Biochemist: The target is an acylphosphatase from Methylococcaceae, with this sequence: MNTIHIIVSGRVQGVYFRAHTKKQAIKQGITGFVSNKKDGSVEIVACANQQSLDSFVSWCNKGPLLAKVSNVLVNDHSITESFTQFEIR

The starting binder is this nanobody: EVQLLESGGGLVQAGDSLRLSCAASGRTFSDYSMGWFRQAPGKEREFVAAINPNGNILYYADSVKGRFTISRDNAKNTVYLQMNSLKPEDTAIYYCAALRGSSIYAMTNKDEYQYWGQGTQVTVSS

Backbone model:
């Protein structure tokens, strides 16, 4: 199990990104959260095995139909919070 | 065959910036993820940053997040590492590396990279 921090940039707010992210995360067994940032990006913390995280980041790069993703920034997590579900924050 | 050559290293003061370049030659550069790694004396080579072939998925080690920026120019077959707010702890030989593929596991794992440059020394004095 690994945890990553993802920042998704582009036209990604106001397009149901967070709702679709939660749906995708539940489907793939990912815990963590998604939230809108004030700069217009979407922040995601995702915890899962490496294969699930690779698939999940690939989905983030596409996003839901109405989104236009320009960049996906991925970092090793330094956050010590544990997650039992995937939340919209 | 892909050949990689780093440049732009040097001696700087803490707080300064440097920009490293990595020129690639050989087969199609745009099919490769590119990574920067570094090795300080007496330590293992560690991951710094990686960028996927299209340039839109970026990955950074926590120790450099917010200070370093990886970018690529596929028309020039070049990958860059902009290093801002340099610290003495950033002192190392910096290596450019190439990997076919784009999985997160592979892009951050030195053992998955197929081609390596010779390295460029970056020294940050206090």
């Amino acid at each position: 199990m690994n945890t990553i921090h993802i920042i998704v940039s582009g036209r990604v707010q106001g397009v149901y990104f967070r709702a679709h992210t939660k749906k995708q995360a539940i489907k793939q067994g990912i815990t963590g959260f998604v939230s809108n940032k004030k700069d217009g990006s979407v922040e995601i913390v995702a915890c899962a095995n490496q294969q699930s995280l690779d698939s999940f980041v690939s989905w983030c790069n596409k996003g839901p139909l109405l989104a236009k993703v320009s960049n996906v920034l991925v970092n090793d997590h330094s956050i010590t919070e544990s997650f039992t579900q995937f939340e919209i924050r | 065959e892909v050949q990689l050559l780093e440049s732009g290293g040097g001696l700087v003061q803490a707080g300064d910036s440097l920009r490293l370049s990595c020129a690639a030659s050989g087969r199609t550069f745009s099919d490769y993820s590119m990574g920067w790694f570094r090795q300080a004396p007496g330590k293992e080579r560690e991951f710094v940053a990686a960028i996927n072939p299209n340039g839109n998925i970026l990955y950074y080690a926590d120790s450099v997040k917010g200070r370093f920026t990886i970018s690529r120019d596929n028309a020039k077959n070049t990958v860059y590492l902009q290093m801002n707010s340099l610290k003495p702890e950033d002192t190392a030989i910096y290596y450019c590396a190439a990997l076919r593929g784009s999985s997160i596991y592979a892009m951050t794992n030195k053992d998955e990279y197929q081609y390596w440059g010779q390295g460029t020394q970056v020294t940050v004095s206090s």

Structural biologist: The structures and the direction of every change in binding come from computation, with no measurement to confirm them.

Biochemist: Numbering straight along each chain, the first substitution is Y105V in the binder's CDR3 loop, where Tyr105 rests against target Gln50. What happens?

Structural biologist: It is predicted to improve binding, making this the best design so far. Val105 still touches Gln50 and adds target Asp54, to which its backbone hydrogen-bonds. That extra hold on the target's helix may explain the gain.

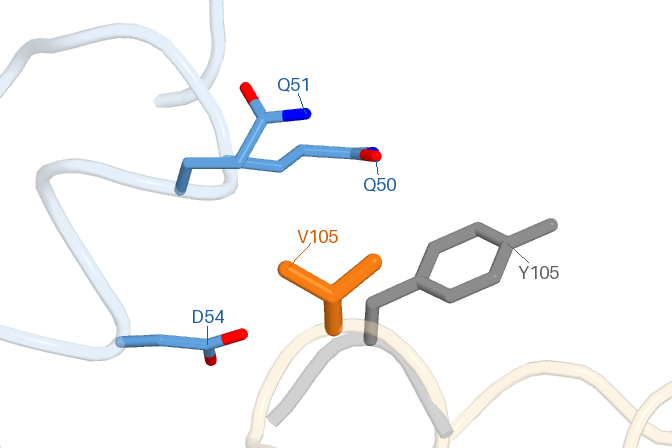
Y105V beside target Gln50, Gln51 and Asp54, with the old side chain gray, the new one orange and target residues blue. Here and below, any dashes link polar atoms that lie close in one sampled model; the text follows the consensus of the predictions, so the two can differ.

Biochemist: What about N56Y with Y59H, in CDR2? Asn56 hydrogen-bonds to target Asn61 and pairs backbones with Val72. Tyr59 lies along target Val74, Asn75 and Asp76, hydrogen-bonding to the aspartate.

Structural biologist: By the model, this variant is far less likely to bind, so it is dropped. It cannot be placed reliably on the target. Both side-chain hydrogen bonds could be at risk, but there are no contacts to judge from.

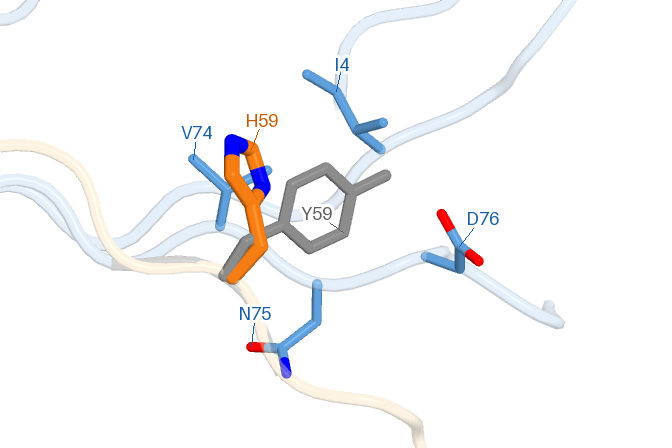
Y59H, overlaid on the earlier design's position, with target Ile4, Val74, Asn75 and Asp76.

Biochemist: And L58M with V105F? Leu58 in CDR2 pairs its backbone with target Val72 and Val74, while Val105 meets target Gln50 and Asp54.

Structural biologist: Computed binding goes up sharply, and both are kept. Met58 preserves the pairing and adds target Asn71 and Leu73. Phe105 gives up Asp54 but lies against target Asn2, Ile4, Gln50 and Leu53. Burying more nonpolar surface probably helps, though the credit cannot be divided between them.

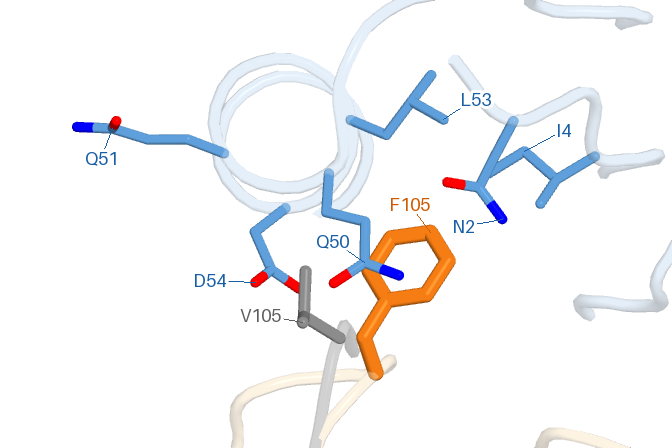
V105F among target Asn2, Ile4, Gln50, Gln51, Leu53 and Asp54.

Biochemist: How does G55A with Y59F fare? Gly55 in CDR2 only grazes target Asn71, and Tyr59 has its hydrogen bond to target Asp76.

Structural biologist: The pair is predicted to destabilize the complex greatly and is discarded. Ala55 also just brushes Asn71, and binder Phe105 gains contact with target Asp54. Phe59 keeps tyrosine's neighbours but has no hydroxyl to offer Asp76. That loss is a plausible cause, although alanine could also strain a turn that suits glycine.

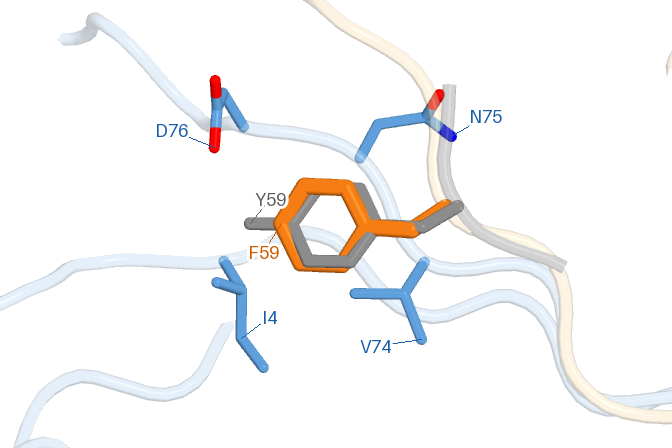
Y59F next to target Ile4, Val74, Asn75 and Asp76.

Biochemist: Take G55E, Y59W, I104F and F105L together. Ile104 in CDR3 touches target Val57 and bonds through its backbone to target Asp54. Gly55 and Tyr59 face the target's strand, and Phe105 covers the patch around target Leu53.

Structural biologist: They are predicted to impair binding severely, and none is retained. Glu55 finds no lasting partner. Trp59 reaches target Ile4 but loses the Asp76 hydrogen bond, while Leu105 trades Ile4 for a backbone bond to Asp54. Phe104 spreads onto target Asp54 and Ser58, and binder Ser103 bonds to target Gln50. The gains apparently cannot offset the losses, but no single cause is isolated.

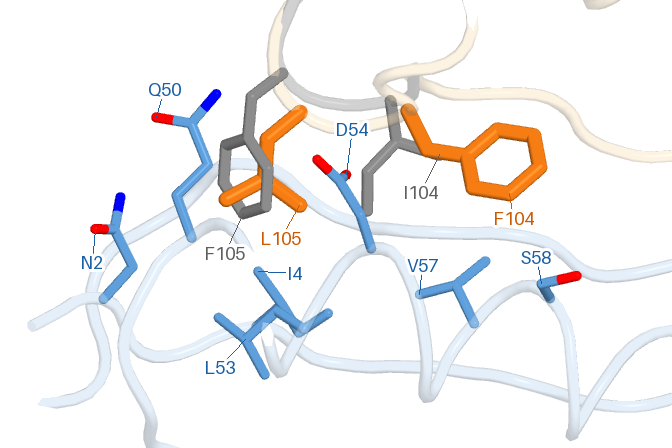
F105L and I104F with target Asn2, Ile4, Gln50, Leu53, Asp54, Val57 and Ser58.

Biochemist: What does M58W do alone? Met58 lies across target Asn71 and Leu73.

Structural biologist: Computed binding goes down, so methionine stays. Trp58 holds the backbone pairing and Asn71, but here loses Leu73. A flexible chain may follow this strand's surface better than a large, rigid ring.

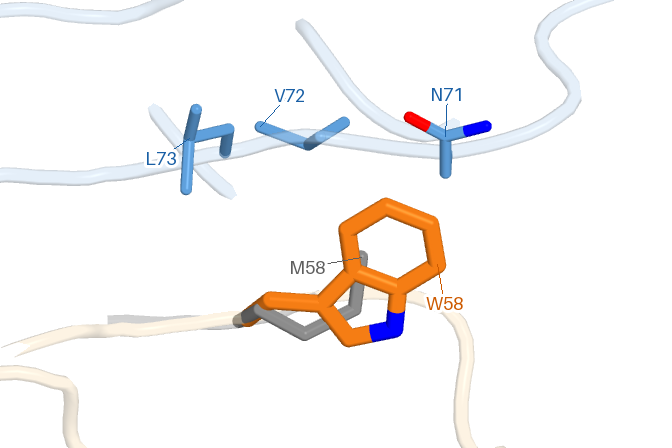
M58W against target Asn71, Val72 and Leu73.

Biochemist: And Y59K with F105D? These replace the ring beside target Asp76 and the ring against target Ile4 and Leu53.

Structural biologist: The model makes binding much less likely, and both are set aside. No dependable bound arrangement emerges. Aspartate would bring a charge to a partly nonpolar patch near the acidic target Asp54, and lysine lacks tyrosine's flat face, so either could be responsible.

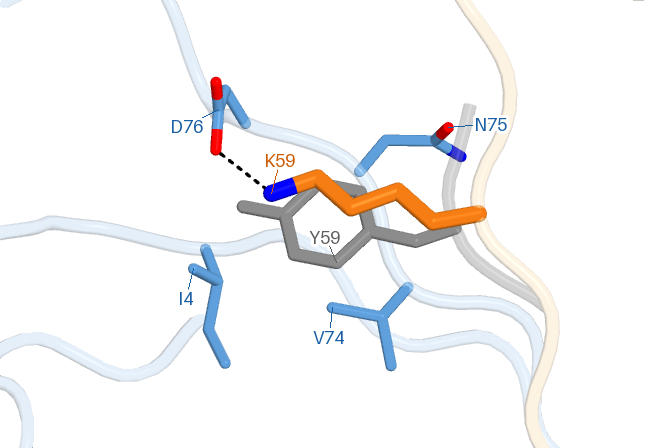
Y59K with target Ile4, Val74, Asn75 and Asp76.

Biochemist: What about G101S, S103L, T108K and Q114E, all in CDR3? Ser103 hydrogen-bonds to target Asp54, and the others have no persistent contact with the target.

Structural biologist: This set is predicted to boost binding and becomes the best design so far. Lys108 forms a salt bridge with target Asp76, and Leu103 leans on Asp54 without the hydrogen bond. Binder Phe105 leaves target Ile4 and gains contact and a backbone bond with Asp54. Ser101 and Glu114 remain off the interface. The charge pair is an appealing explanation, but it is not tested alone.

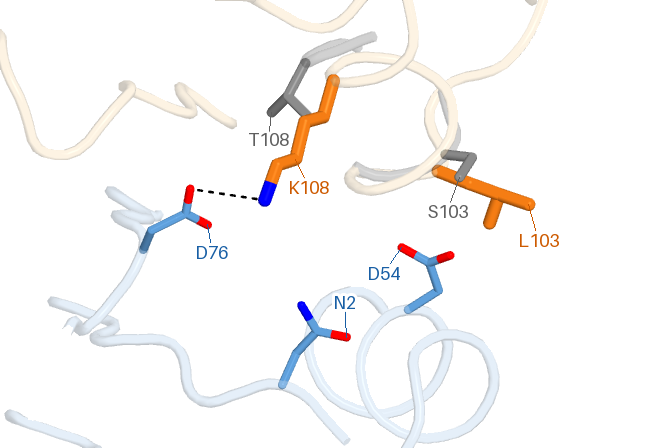
S103L and T108K with target Asn2, Asp54 and Asp76.

Biochemist: Back in CDR2, what comes of I57T with Y59N? Binder Ile57 touches target Asn61, and Tyr59 still spans target Val74 to Asp76.

Structural biologist: Computed binding falls steeply, so neither is adopted. Thr57 hydrogen-bonds to Asn61 and touches target Val72. Asn59 bonds to the backbone of Val74, which binder Ile104 now touches too. However, the tyrosine's contacts vanish, and binder framework residue Tyr60 loses its backbone bonds to target Val74 and Asn75. This suggests that the strand pairing is fraying.

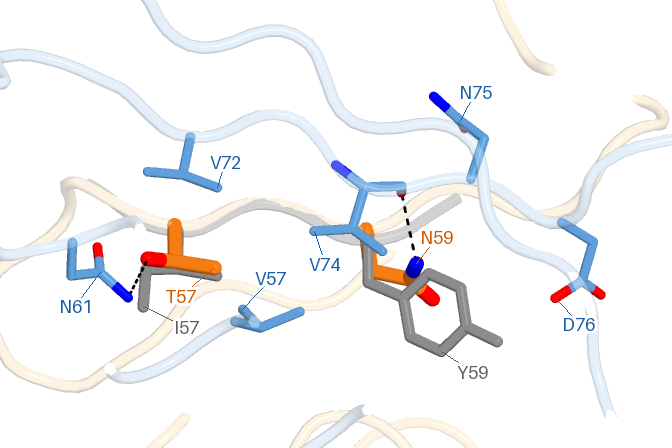
I57T and Y59N with target Val57, Asn61, Val72, Val74, Asn75 and Asp76.

Biochemist: And I104M by itself? Ile104 sits against target Val57, with its backbone bonded to target Asp54.

Structural biologist: It is predicted to diminish binding, and isoleucine remains. Met104 keeps both interactions and adds target Ile4, Leu53 and Val74, so the contacts don't explain the result. Perhaps the more flexible methionine costs more to hold in place.

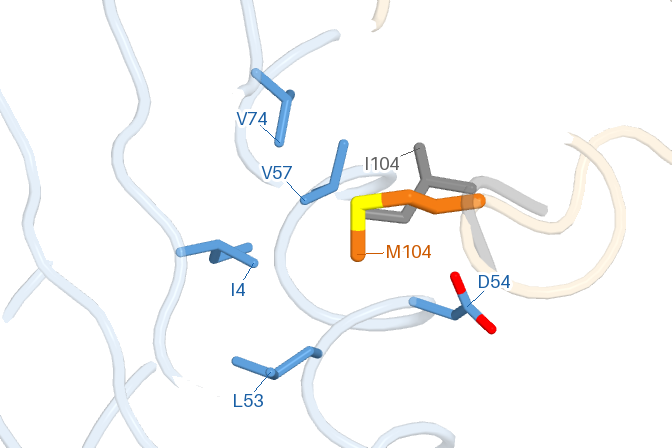
I104M among target Ile4, Leu53, Asp54, Val57 and Val74.

Biochemist: What if I57F and I104K replace the isoleucines that touch target Asn61 and Val57, respectively?

Structural biologist: That variant is far less likely to bind, by the model, and is left behind. Its placement is too uncertain to assign contacts. Lysine may be costly to bury beside valine, or phenylalanine may crowd the helix.

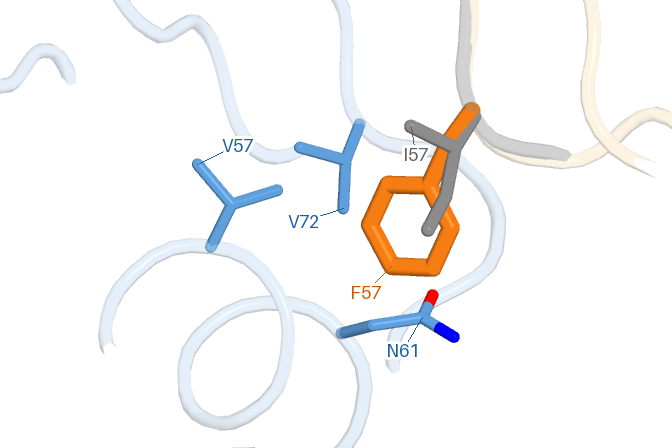
I57F, superimposed on the earlier design's position, with target Val57, Asn61 and Val72.

Biochemist: Consider M58W, L103H, F105R and K108Y. On the target, Met58 now touches Asn71, Leu103 meets Asp54, Phe105 covers Asn2, Gln50, Leu53 and Asp54, and Lys108 pairs with Asp76.

Structural biologist: Together they are predicted to destabilize the complex markedly, so none carries forward. Trp58 matches methionine's contacts, His103 adds a hydrogen bond to Asp54, and binder Ile104 gains Leu53, but Arg105 retains only Gln50. Tyr108 touches Asp76 and bonds to the target's Val74 backbone in place of the salt bridge, while binder Tyr59 loses target Asn75 and Asp76. A poorer fit at both helix and strand seems the likely cost.

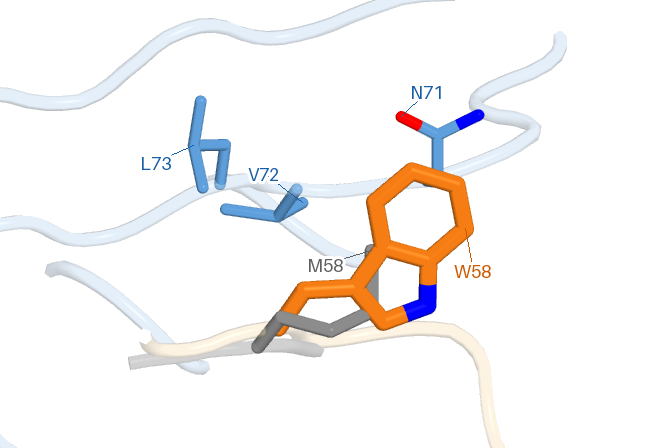
M58W in this combination, beside target Asn71, Val72 and Leu73.

Biochemist: How about N56K, L103F, I104Y and F105L? Asn56 hydrogen-bonds to target Asn61, and the three CDR3 residues gather around target Asp54.

Structural biologist: Computed binding drops a long way, and the best design so far stands. Lys56 keeps its backbone pairing but touches Asn61 without the hydrogen bond. Phe103 stays on Asp54, Tyr104 moves from target Val57 to Ile4 and Val74, and Leu105 holds only target Gln50. Binder Tyr59 also fits less closely against target Asp76. The lost bond and the thinner coverage of the helix may both contribute.

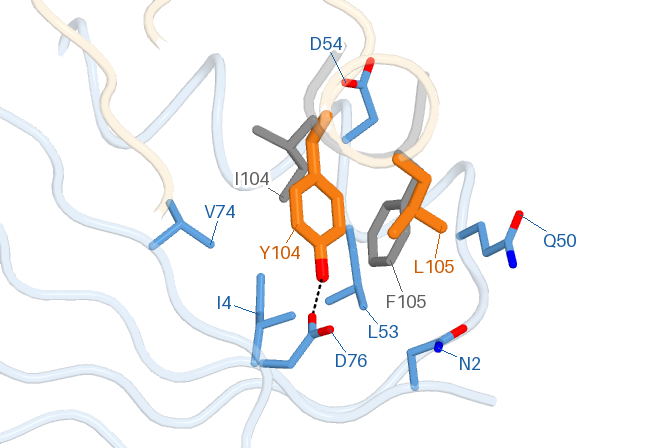
I104Y and F105L with target Asn2, Ile4, Gln50, Leu53, Asp54, Val74 and Asp76.

Biochemist: And M58W with F105V? Met58 rests on target Asn71, and Phe105 on target Asn2, Gln50, Leu53 and Asp54.

Structural biologist: This pair is predicted to diminish binding greatly and is not kept. Trp58 touches both Asn71 and target Leu73 this time, while Val105 loses Asn2 and Leu53. Tryptophan alone has a milder cost in an earlier design, which suggests that removing the phenyl ring adds to the damage.

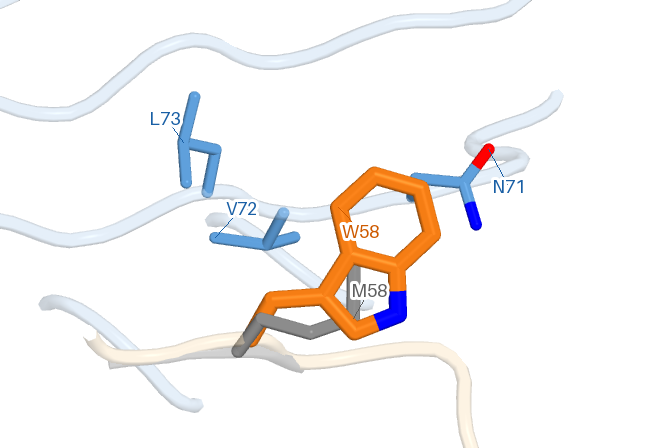
M58W in this pair, with target Asn71, Val72 and Leu73.

Biochemist: What of I57K with I104V, again at the isoleucines facing target Asn61 and Val57?

Structural biologist: Binding becomes much less likely in the model, so both isoleucines stay. There is no trustworthy bound structure to read. Valine may underfill its site, and lysine may bring charge where it is poorly tolerated, but both are guesses.

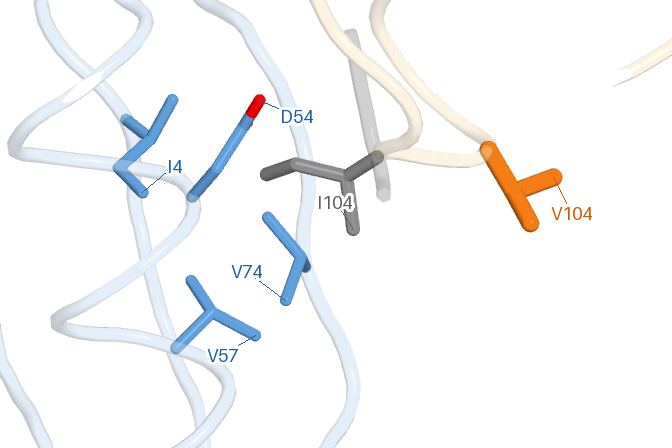
I104V near target Ile4, Asp54, Val57 and Val74.

Biochemist: What does I57T do on its own, with Ile57 resting against target Asn61?

Structural biologist: It is predicted to impair binding and is dropped. Thr57 touches target Val72 and hydrogen-bonds to Asn61, but here binder Asn56 loses its own bond to Asn61. The binder may be giving up nonpolar bulk for little polar gain.

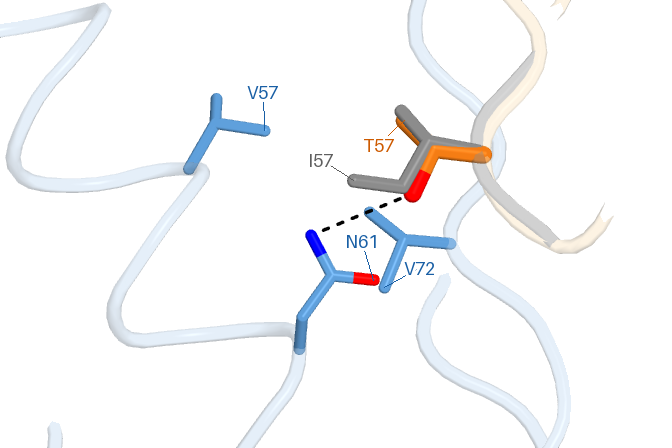
I57T beside target Val57, Asn61 and Val72.

Biochemist: Which design is best overall?

Structural biologist: The one carrying L58M, G101S, S103L, Y105F, T108K and Q114E. Its computed binding is far above that of the starting nanobody, and its interface is modelled with confidence. Its sequence is: EVQLLESGGGLVQAGDSLRLSCAASGRTFSDYSMGWFRQAPGKEREFVAAINPNGNIMYYADSVKGRFTISRDNAKNTVYLQMNSLKPEDTAIYYCAALRSSLIFAMKNKDEYEYWGQGTQVTVSS

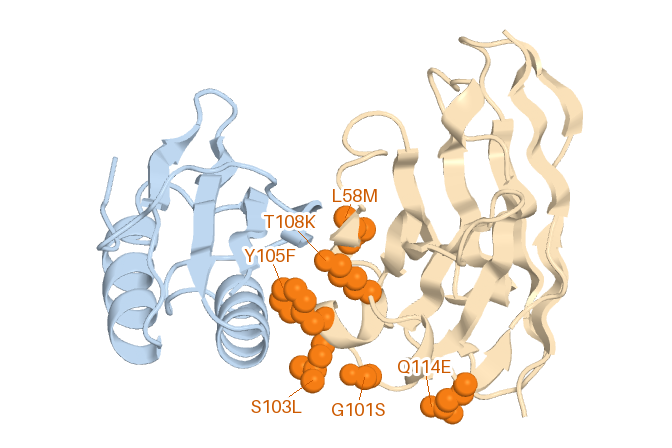
The whole final complex, with the target pale blue, the binder pale orange and side chains that differ from the start as orange spheres.

Biochemist: So what does this target want from a binder?

Structural biologist: The predictions favor a binder that grips a strand and the neighbouring helix. Binder residues 56, 58 and 60 pair their backbones with target Val72 and Val74. Along that stretch, the preferred side chains are a hydrogen-bonding Asn56 and a nonpolar Ile57 at target Asn61, a flexible Met58 over target Asn71, and Tyr59 with both ring and hydroxyl at target Asp76. Lys108 offers that aspartate a positive charge, while framework Asp62 and Lys65 meet target Ser78 and Asn75.

On the helix, they favor nonpolar CDR3 side chains: Leu103 at target Asp54, Ile104 at target Val57, and an aromatic Phe105 reaching target Leu53 and nearby Asn2, with the loop's backbone hydrogen-bonding to Asp54.

They argue against tryptophan at binder position 58, threonine at 57 and methionine at 104, each unfavorable alone. From combined substitutions only, they also discourage replacing Asn56 or Tyr59, shrinking Phe105, or putting charge at 57, 104 or 105. Touching more of this target does not by itself raise predicted binding.